The target is a DUF4258 domain-containing protein.

Target sequence: MTSDKILEQVREAAAKRLLFLPHTIGQMSRGDRMMTTTEIETVVMTGELIESYPEDVRGQSCLILGFGENSRPIHVVCAPKDEYLAIITAYLPDPSKWSSNFRRRR

Starting minibinder sequence: MSLEEVEKIKEELTKDLINAGNTNFAIEIVKKGSEYALIIRIKGKIFFVLYLEKDDDGTVHFYDGKHIEKEVLLQ

Predicted complex (target, then binder):
């Protein structure tokens, strides 16, 4: 499946609903993150697909790059489902592990 | 979902918040009609307002309840 199709699926699922696991809410609350559900919505609705993980037998997932408050970079790992987008994790990309534009692993 | 189930989810979410490094937070259960929501305050400010949904395999998910957040702030 092409990367264009998974991003389309992400947009369609996010337009229906975003769902978060309790662990994901906990991770968003970290003092070095403090990410709101609105910030995550912005990233998945307007962001760029930078990796896809179609080999996950439990369901395909992908990595979206977007920008939140104060133009900070945010990576969101998510899985589109028929009726919702599952938010798996969200973090600020580590500049020691990611290129200066946050699109490529170092 | 029953109140007993929601209380158990609140306990589990509390552990997640502690593991994330929070030392000043509160989770309040709010009932609106037949639904329950969790209001999560961090350092005294409302940070999350979340509704609960259980899927067919019993996994609990949260979704955004922004309209409840506004009602709470206006009280």
């Amino acid at each position: 499946m092409t990367s264009d199709k998974i991003l389309e699926q992400v947009r369609e699922a996010a337009a229906k609903r975003l769902l978060f696991l309790p662990h994901t809410i906990g991770q968003m609350s970290r003092g070095d993150r403090m990410m709101t559900t609105t910030e995550i919505e912005t990233v998945v609705m307007t962001g760029e697909l930078i990796e896809s993980y179609p080999e996950d037998v439990r369901g395909q997932s992908c990595l979206i790059l977007g920008f939140g408050e104060n133009s900070r970079p945010i990576h969101v790992v998510c899985a589109p489902k028929d009726e919702y987008l599952a938010i798996i994790t969200a973090y600020l990309p580590d500049p020691s592990k990611w290129s200066s534009n946050f699109r490529r692993r170092r | 979902m029953s109140l007993e189930e929601v209380e158990k989810i609140k306990e589990e979410l509390t552990k997640d918040l502690i593991n994330a490094g929070n030392t000043n937070f509160a989770i309040e259960i709010v009932k609106k009609g037949s639904e329950y929501a969790l209001i999560i305050r961090i350092k005294g400010k409302i940070f999350f307002v979340l509704y609960l949904e259980k899927d067919d395999d019993g996994t609990v998910h949260f979704y955004d309840g922004k309209h409840i957040e506004k009602e709470v702030l206006l009280q």

All structures and binding outcomes here are computed predictions rather than measurements.

The binder's strand residue Phe47 rests against target Met34, Met35 and Thr36. Is p.Phe47Ala expected to enhance or reduce affinity?

It is expected to reduce it greatly, so the starting design stays. Alanine only grazes Met34, which suggests that this target loop needs a large side chain to cover it.

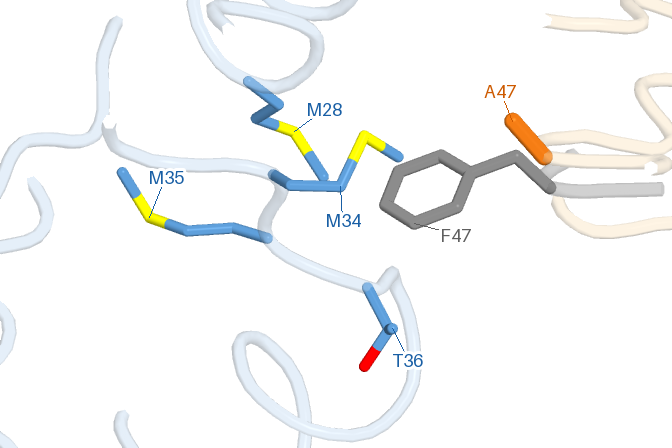
Binder edit p.Phe47Ala, with the old side chain gray, the new one orange, and target Met28, Met34, Met35 and Thr36 blue. In every panel, a dashed line is a polar contact in that particular model; a bond that most other predictions lack is treated as absent in the text.

Leu17, in the binder's first helix, just brushes target Gly26 and Ser29. Put plainly, does p.Leu17Arg help or harm?

It harms predicted binding badly and is dropped. Arginine only skims those residues and target Arg30, while binder Asn22 loses its hydrogen bond to Ser29. A long, charged side chain may disturb the local packing.

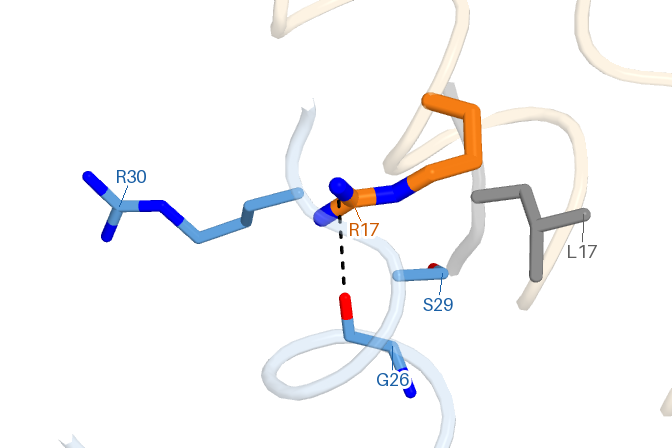
Edit p.Leu17Arg beside target Gly26, Ser29 and Arg30.

How does binding fare with p.Phe47Ser, which replaces the binder's ring lying on target Met34, Met35 and Thr36?

Predicted binding is impaired, so Phe47 stays. Serine hardly reaches Met34, probably leaving the loop uncovered. The contacts do not explain why it costs less than alanine.

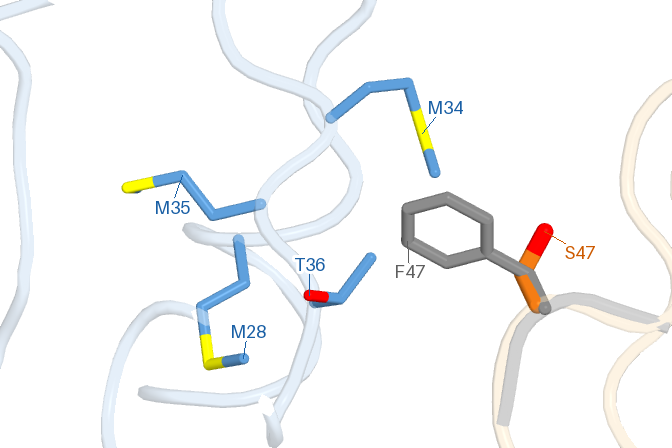
Edit p.Phe47Ser beside target Met28, Met34, Met35 and Thr36.

The binder's helical Leu13 nestles against target Pro22 and Ile25. Does p.Leu13Tyr compromise binding relative to the best design so far?

Yes, severely in the prediction, and it is discarded. Tyrosine keeps Ile25 but leaves Pro22, and it hydrogen-bonds to target Ser29, which binder Asn22 releases. The ring may be too long for this spot.

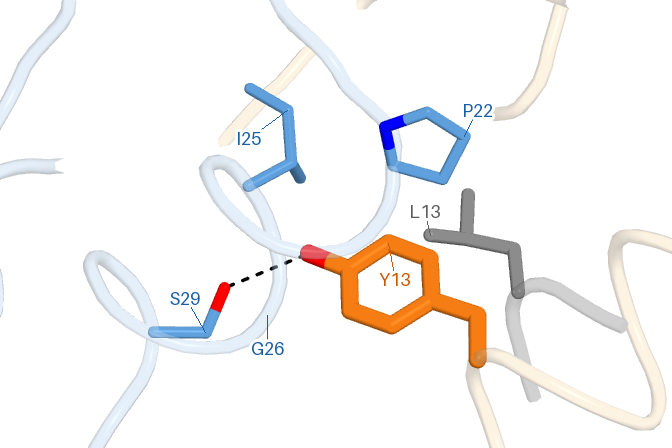
Edit p.Leu13Tyr with target Pro22, Ile25, Gly26 and Ser29.

Asn22, in a binder loop, hydrogen-bonds to target Ser29. Any binding penalty from p.Asn22Phe?

Yes, a large predicted penalty, so Asn22 stays. The mutant cannot be placed reliably on the target, leaving its contacts unknown. Phenylalanine's inability to supply that hydrogen bond is a plausible cause.

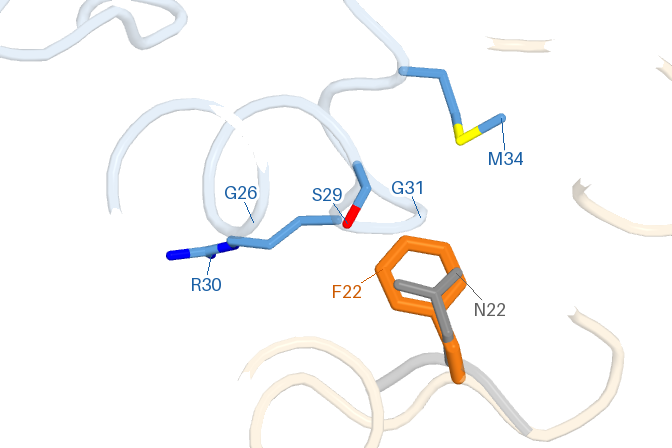
The p.Asn22Phe mutant laid onto the earlier design's pose, with target Gly26, Ser29, Arg30, Gly31 and Met34.

The binder's strand residue Ile40 lightly touches target Ile25. Is p.Ile40Gln a gain, a loss or a wash?

A predicted loss, and it is not kept. Glutamine hydrogen-bonds to target Ser29, while binder Asn22 shifts from that serine's side chain to its backbone. The new amide may compete with an existing partner.

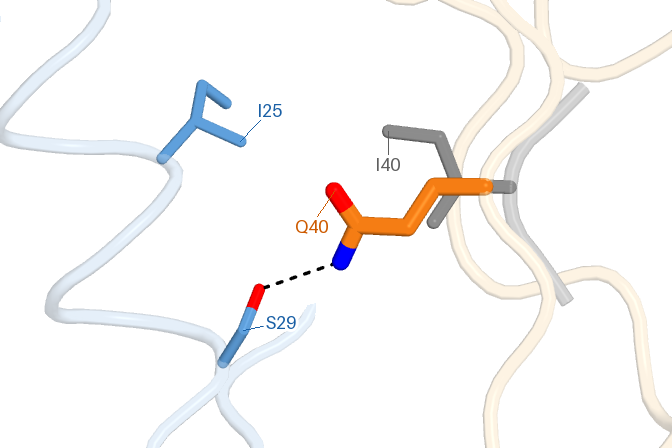
Edit p.Ile40Gln with target Ile25 and Ser29.

Asp64, on the binder's fourth strand, hydrogen-bonds to target Thr37. Should p.Asp64Phe be expected to raise or lower affinity?

Neither is expected, and Asp64 is retained. Phenylalanine lies against target Thr37, Thr38 and Glu41, and its backbone bonds to that of target Leu18. Binder Lys66 loses its salt bridge to Glu41, so gains and losses may cancel.

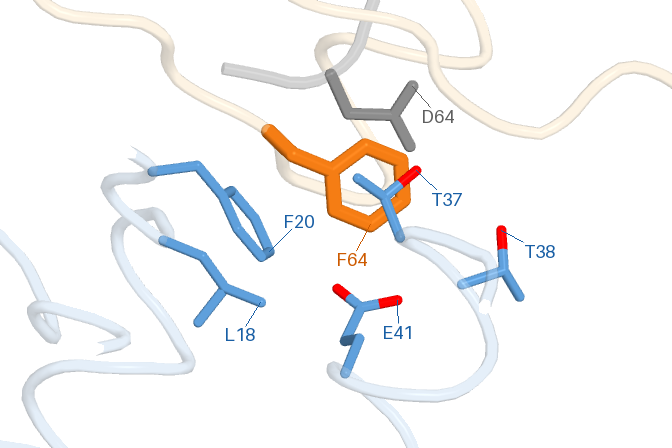
Edit p.Asp64Phe among target Leu18, Phe20, Thr37, Thr38 and Glu41.

On the same binder strand, Tyr63 leans on target Arg17 and Leu19. Does p.Tyr63Pro help or harm binding?

It does great harm, by prediction, and is rejected. Proline keeps Leu19 but loses Arg17. Removing the aromatic ring probably matters, and proline generally suits strands poorly, although its neighbours gain contacts here.

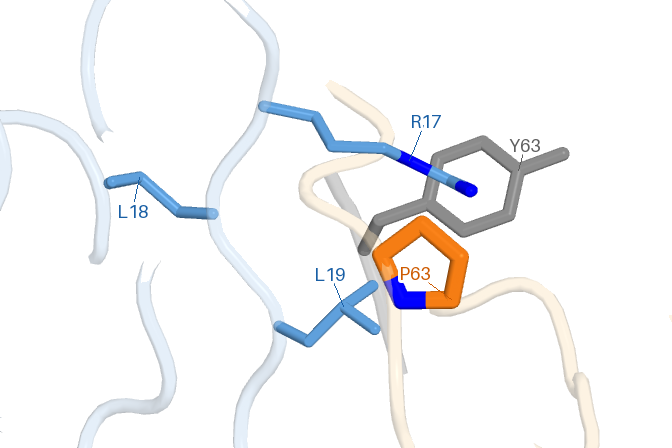
Edit p.Tyr63Pro beside target Arg17, Leu18 and Leu19.

Binder His61, also on that strand, contacts target Leu19, Leu21 and Tyr84. What is the binding outcome of p.His61Val?

Predicted binding is essentially unchanged, and His61 remains. Valine contacts only Leu19, suggesting that histidine's reach to Leu21 and Tyr84 adds little.

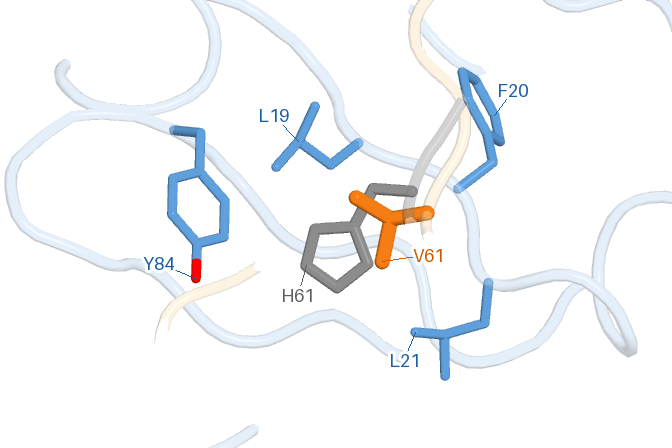
Edit p.His61Val with target Leu19, Phe20, Leu21 and Tyr84.

Ala20, in the binder's first helix, sits against target Arg30. Does p.Ala20Asp weaken binding compared with the best design so far?

Yes, modelled binding weakens, and the edit is dropped. Aspartate forms a salt bridge with Arg30 and bonds to target Gly31's backbone, but approaches the like-charged target Asp32. That repulsion, plus lost links from binder Asn22 and Lys66 to target Ser29 and Glu41, may outweigh the gains.

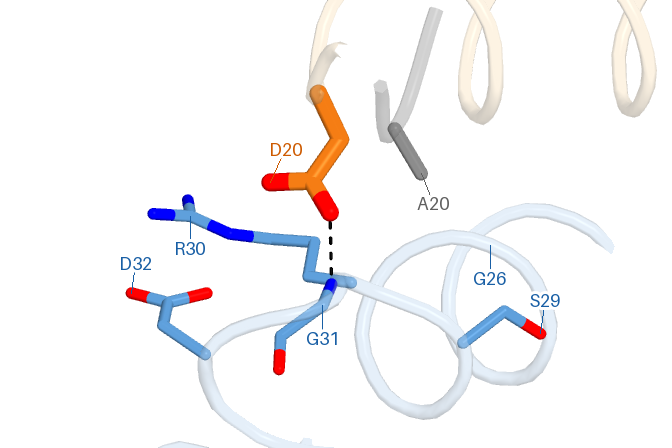
Edit p.Ala20Asp near target Ser29, Arg30, Gly31 and Asp32.

Is there a penalty for p.Ala20Leu, which enlarges the binder's small side chain resting on target Arg30?

Yes, a penalty is predicted, so Ala20 stays. Leucine adds contact with target Gly26, but binder Asn22 slips to the backbone of target Ser29. As with aspartate, extra bulk seems to upset the bond to the serine's side chain.

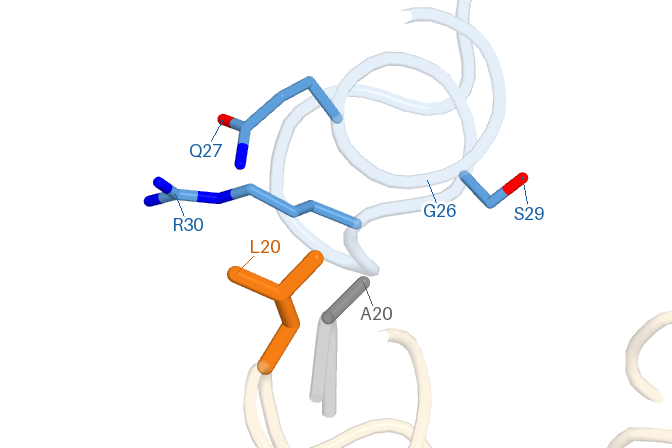
Edit p.Ala20Leu near target Gly26, Gln27, Ser29 and Arg30.

The binder's strand residue Phe48 fits against target Ile25, Met28 and Thr37. A quick check on p.Phe48Met: gain, loss or wash?

A computed loss, and it is set aside. Methionine reaches the same residues, but binder Phe47 loses touch with target Thr36. A rigid ring may fill this largely hydrophobic patch and brace its neighbour better than a flexible chain.

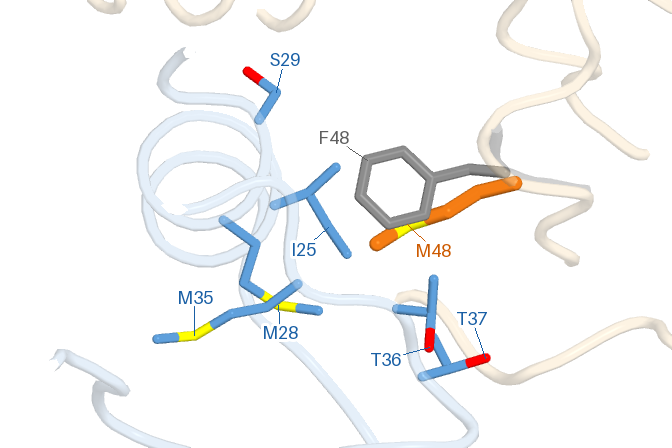
Edit p.Phe48Met among target Ile25, Met28, Thr36 and Thr37.

Is p.Asp64Met, which replaces the binder's hydrogen-bond partner for target Thr37, expected to enhance or reduce affinity?

It is expected to reduce it, and is not adopted. Methionine touches target Phe20 and Thr37 but forfeits the hydrogen bond. It lacks the new backbone bond seen with phenylalanine, which may be why this loss goes uncompensated.

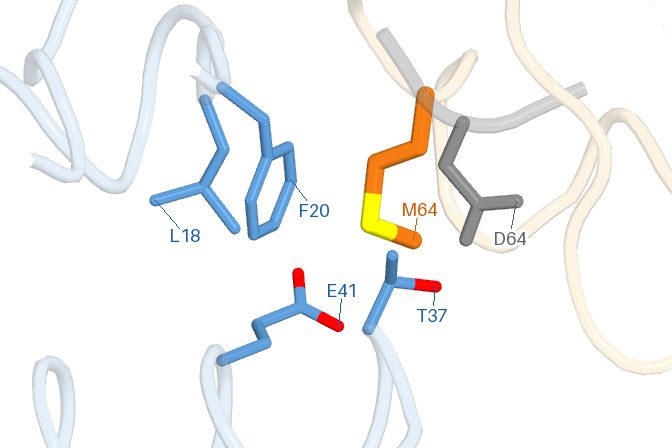
Edit p.Asp64Met with target Leu18, Phe20, Thr37 and Glu41.

Binder Leu17 makes only glancing contact with target Gly26 and Ser29. In plain terms, is p.Leu17Glu helpful or harmful?

It is harmful to predicted binding, so Leu17 stays. Glutamate gains a hydrogen bond to Ser29, yet both charges fare worse than leucine here. Its hydrophobic character may matter more than its sparse target contacts suggest.

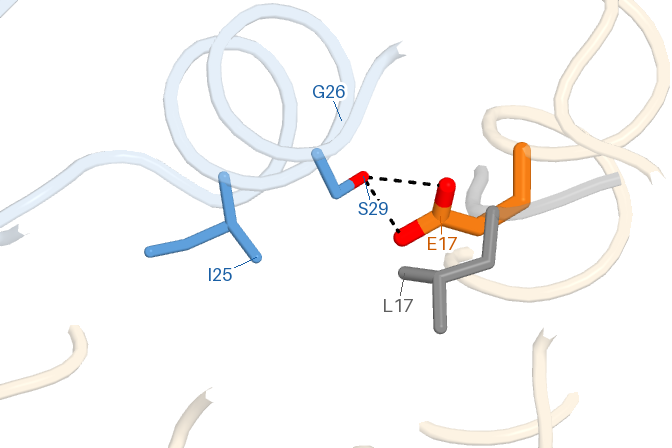
Edit p.Leu17Glu beside target Ile25, Gly26 and Ser29.

What happens to binding with p.Asn22Leu, at the binder loop position that hydrogen-bonds to target Ser29?

Modelled binding is greatly impaired, and the edit is discarded. Leucine touches Ser29 without bonding to it. Since it is close to asparagine in size, the missing polar group is the likely cause.

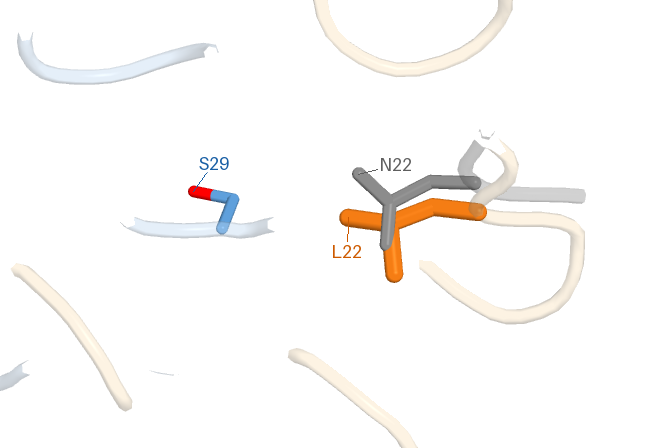
Edit p.Asn22Leu next to target Ser29.

Binder Phe47 covers target Met34, Met35 and Thr36. Does p.Phe47Pro compromise binding against the best design so far?

Yes, the predicted setback is large, and Phe47 is kept. No trustworthy bound arrangement emerges. Proline presumably gives up the ring's packing, as alanine and serine do, and may also distort the strand.

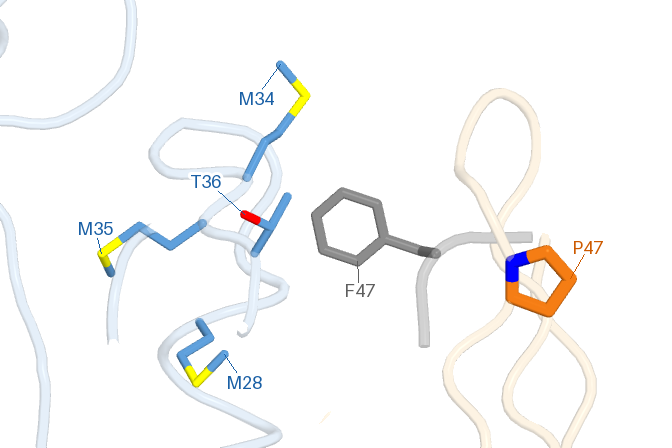
Edit p.Phe47Pro with target Met28, Met34, Met35 and Thr36.

Phe62, on the binder's fourth strand, pairs backbones with target Phe20 and contacts target Pro22 and Ile25. Any binding penalty from p.Phe62Ile?

None; it is a predicted bonus, and this mutant becomes the best design so far. Isoleucine keeps the backbone bond and Pro22 but gives up Ile25. Binder Glu12, Ala20 and Tyr63 gain contact with target Pro22, Gly26 and Tyr84, respectively. A smaller, strand-favoring side chain may let the surrounding surfaces settle closer.

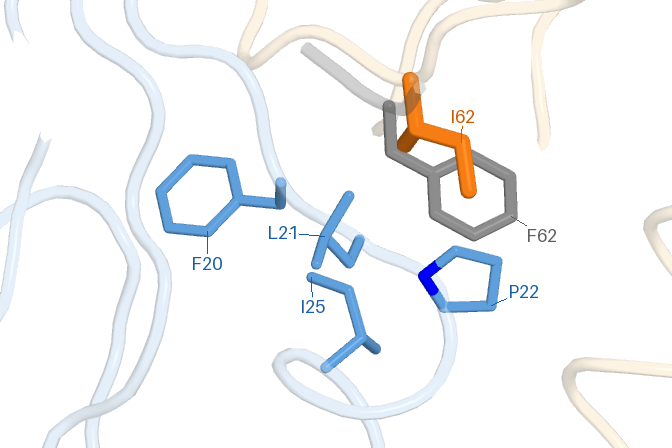
Edit p.Phe62Ile beside target Phe20, Leu21, Pro22 and Ile25.

In the binder now carrying Ile62, helical Asp16 rests on target Pro22. Is p.Asp16Glu a gain, a loss or a wash?

A predicted gain, and it is carried forward. Glutamate keeps Pro22 and both touches and hydrogen-bonds to target His23, while binder Tyr63 gains a hydrogen bond to target Arg17. The extra methylene probably brings the same charge within reach of His23.

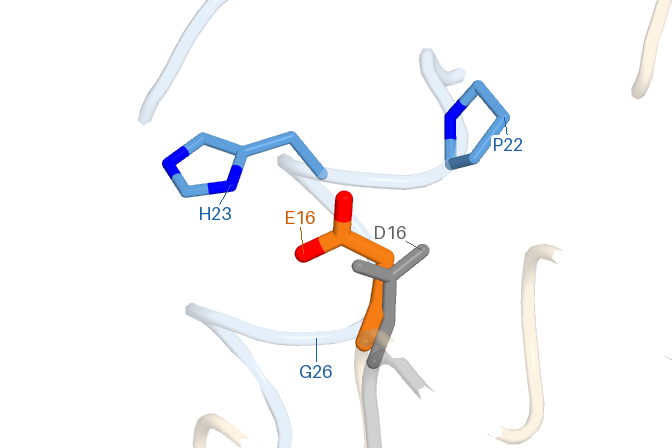
Edit p.Asp16Glu beside target Pro22, His23 and Gly26.

Which design is best overall?

It is p.Asp16Glu/p.Phe62Ile, which has a confidently modelled interface and is predicted to bind far better than the start.

Final sequence: MSLEEVEKIKEELTKELINAGNTNFAIEIVKKGSEYALIIRIKGKIFFVLYLEKDDDGTVHIYDGKHIEKEVLLQ

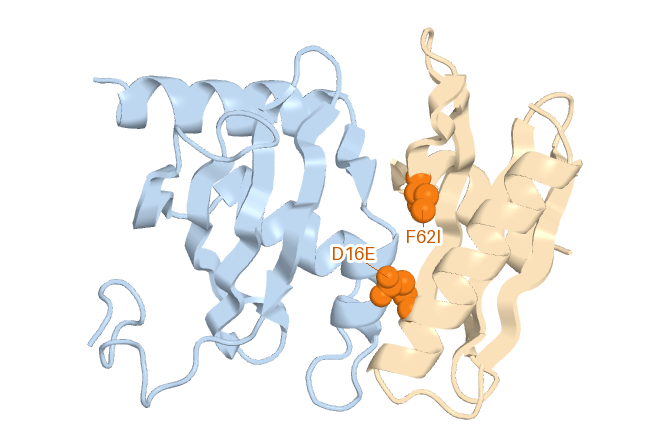
The whole final complex, with the target pale blue, the binder pale orange and the side chains changed by p.Asp16Glu/p.Phe62Ile as orange spheres.

What does this target want from a binder?

The predictions favor aromatic rings at binder positions 47 and 48, the first over target Met34 to Thr36 and the second against target Ile25, Met28 and Thr37. They also favor binder Asn22 bonded to the side chain of target Ser29. In the binder's helix, they prefer leucines at 13 and 17, a small alanine at 20 and a glutamate at 16 that reaches target His23.

On the binder's fourth strand, they favor Ile62 pairing with target Phe20 and Tyr63 covering target Arg17 and Leu19. Binder position 61 tolerates valine, and 64 accepts aspartate or phenylalanine better than methionine.

They disfavor shrinking binder Phe47, proline at 47 or 63, charge at 17, added bulk at 13 or 20 and hydrophobic residues at 22. A new hydrogen bond or salt bridge alone does not ensure a predicted gain, especially when it displaces the existing bond to target Ser29.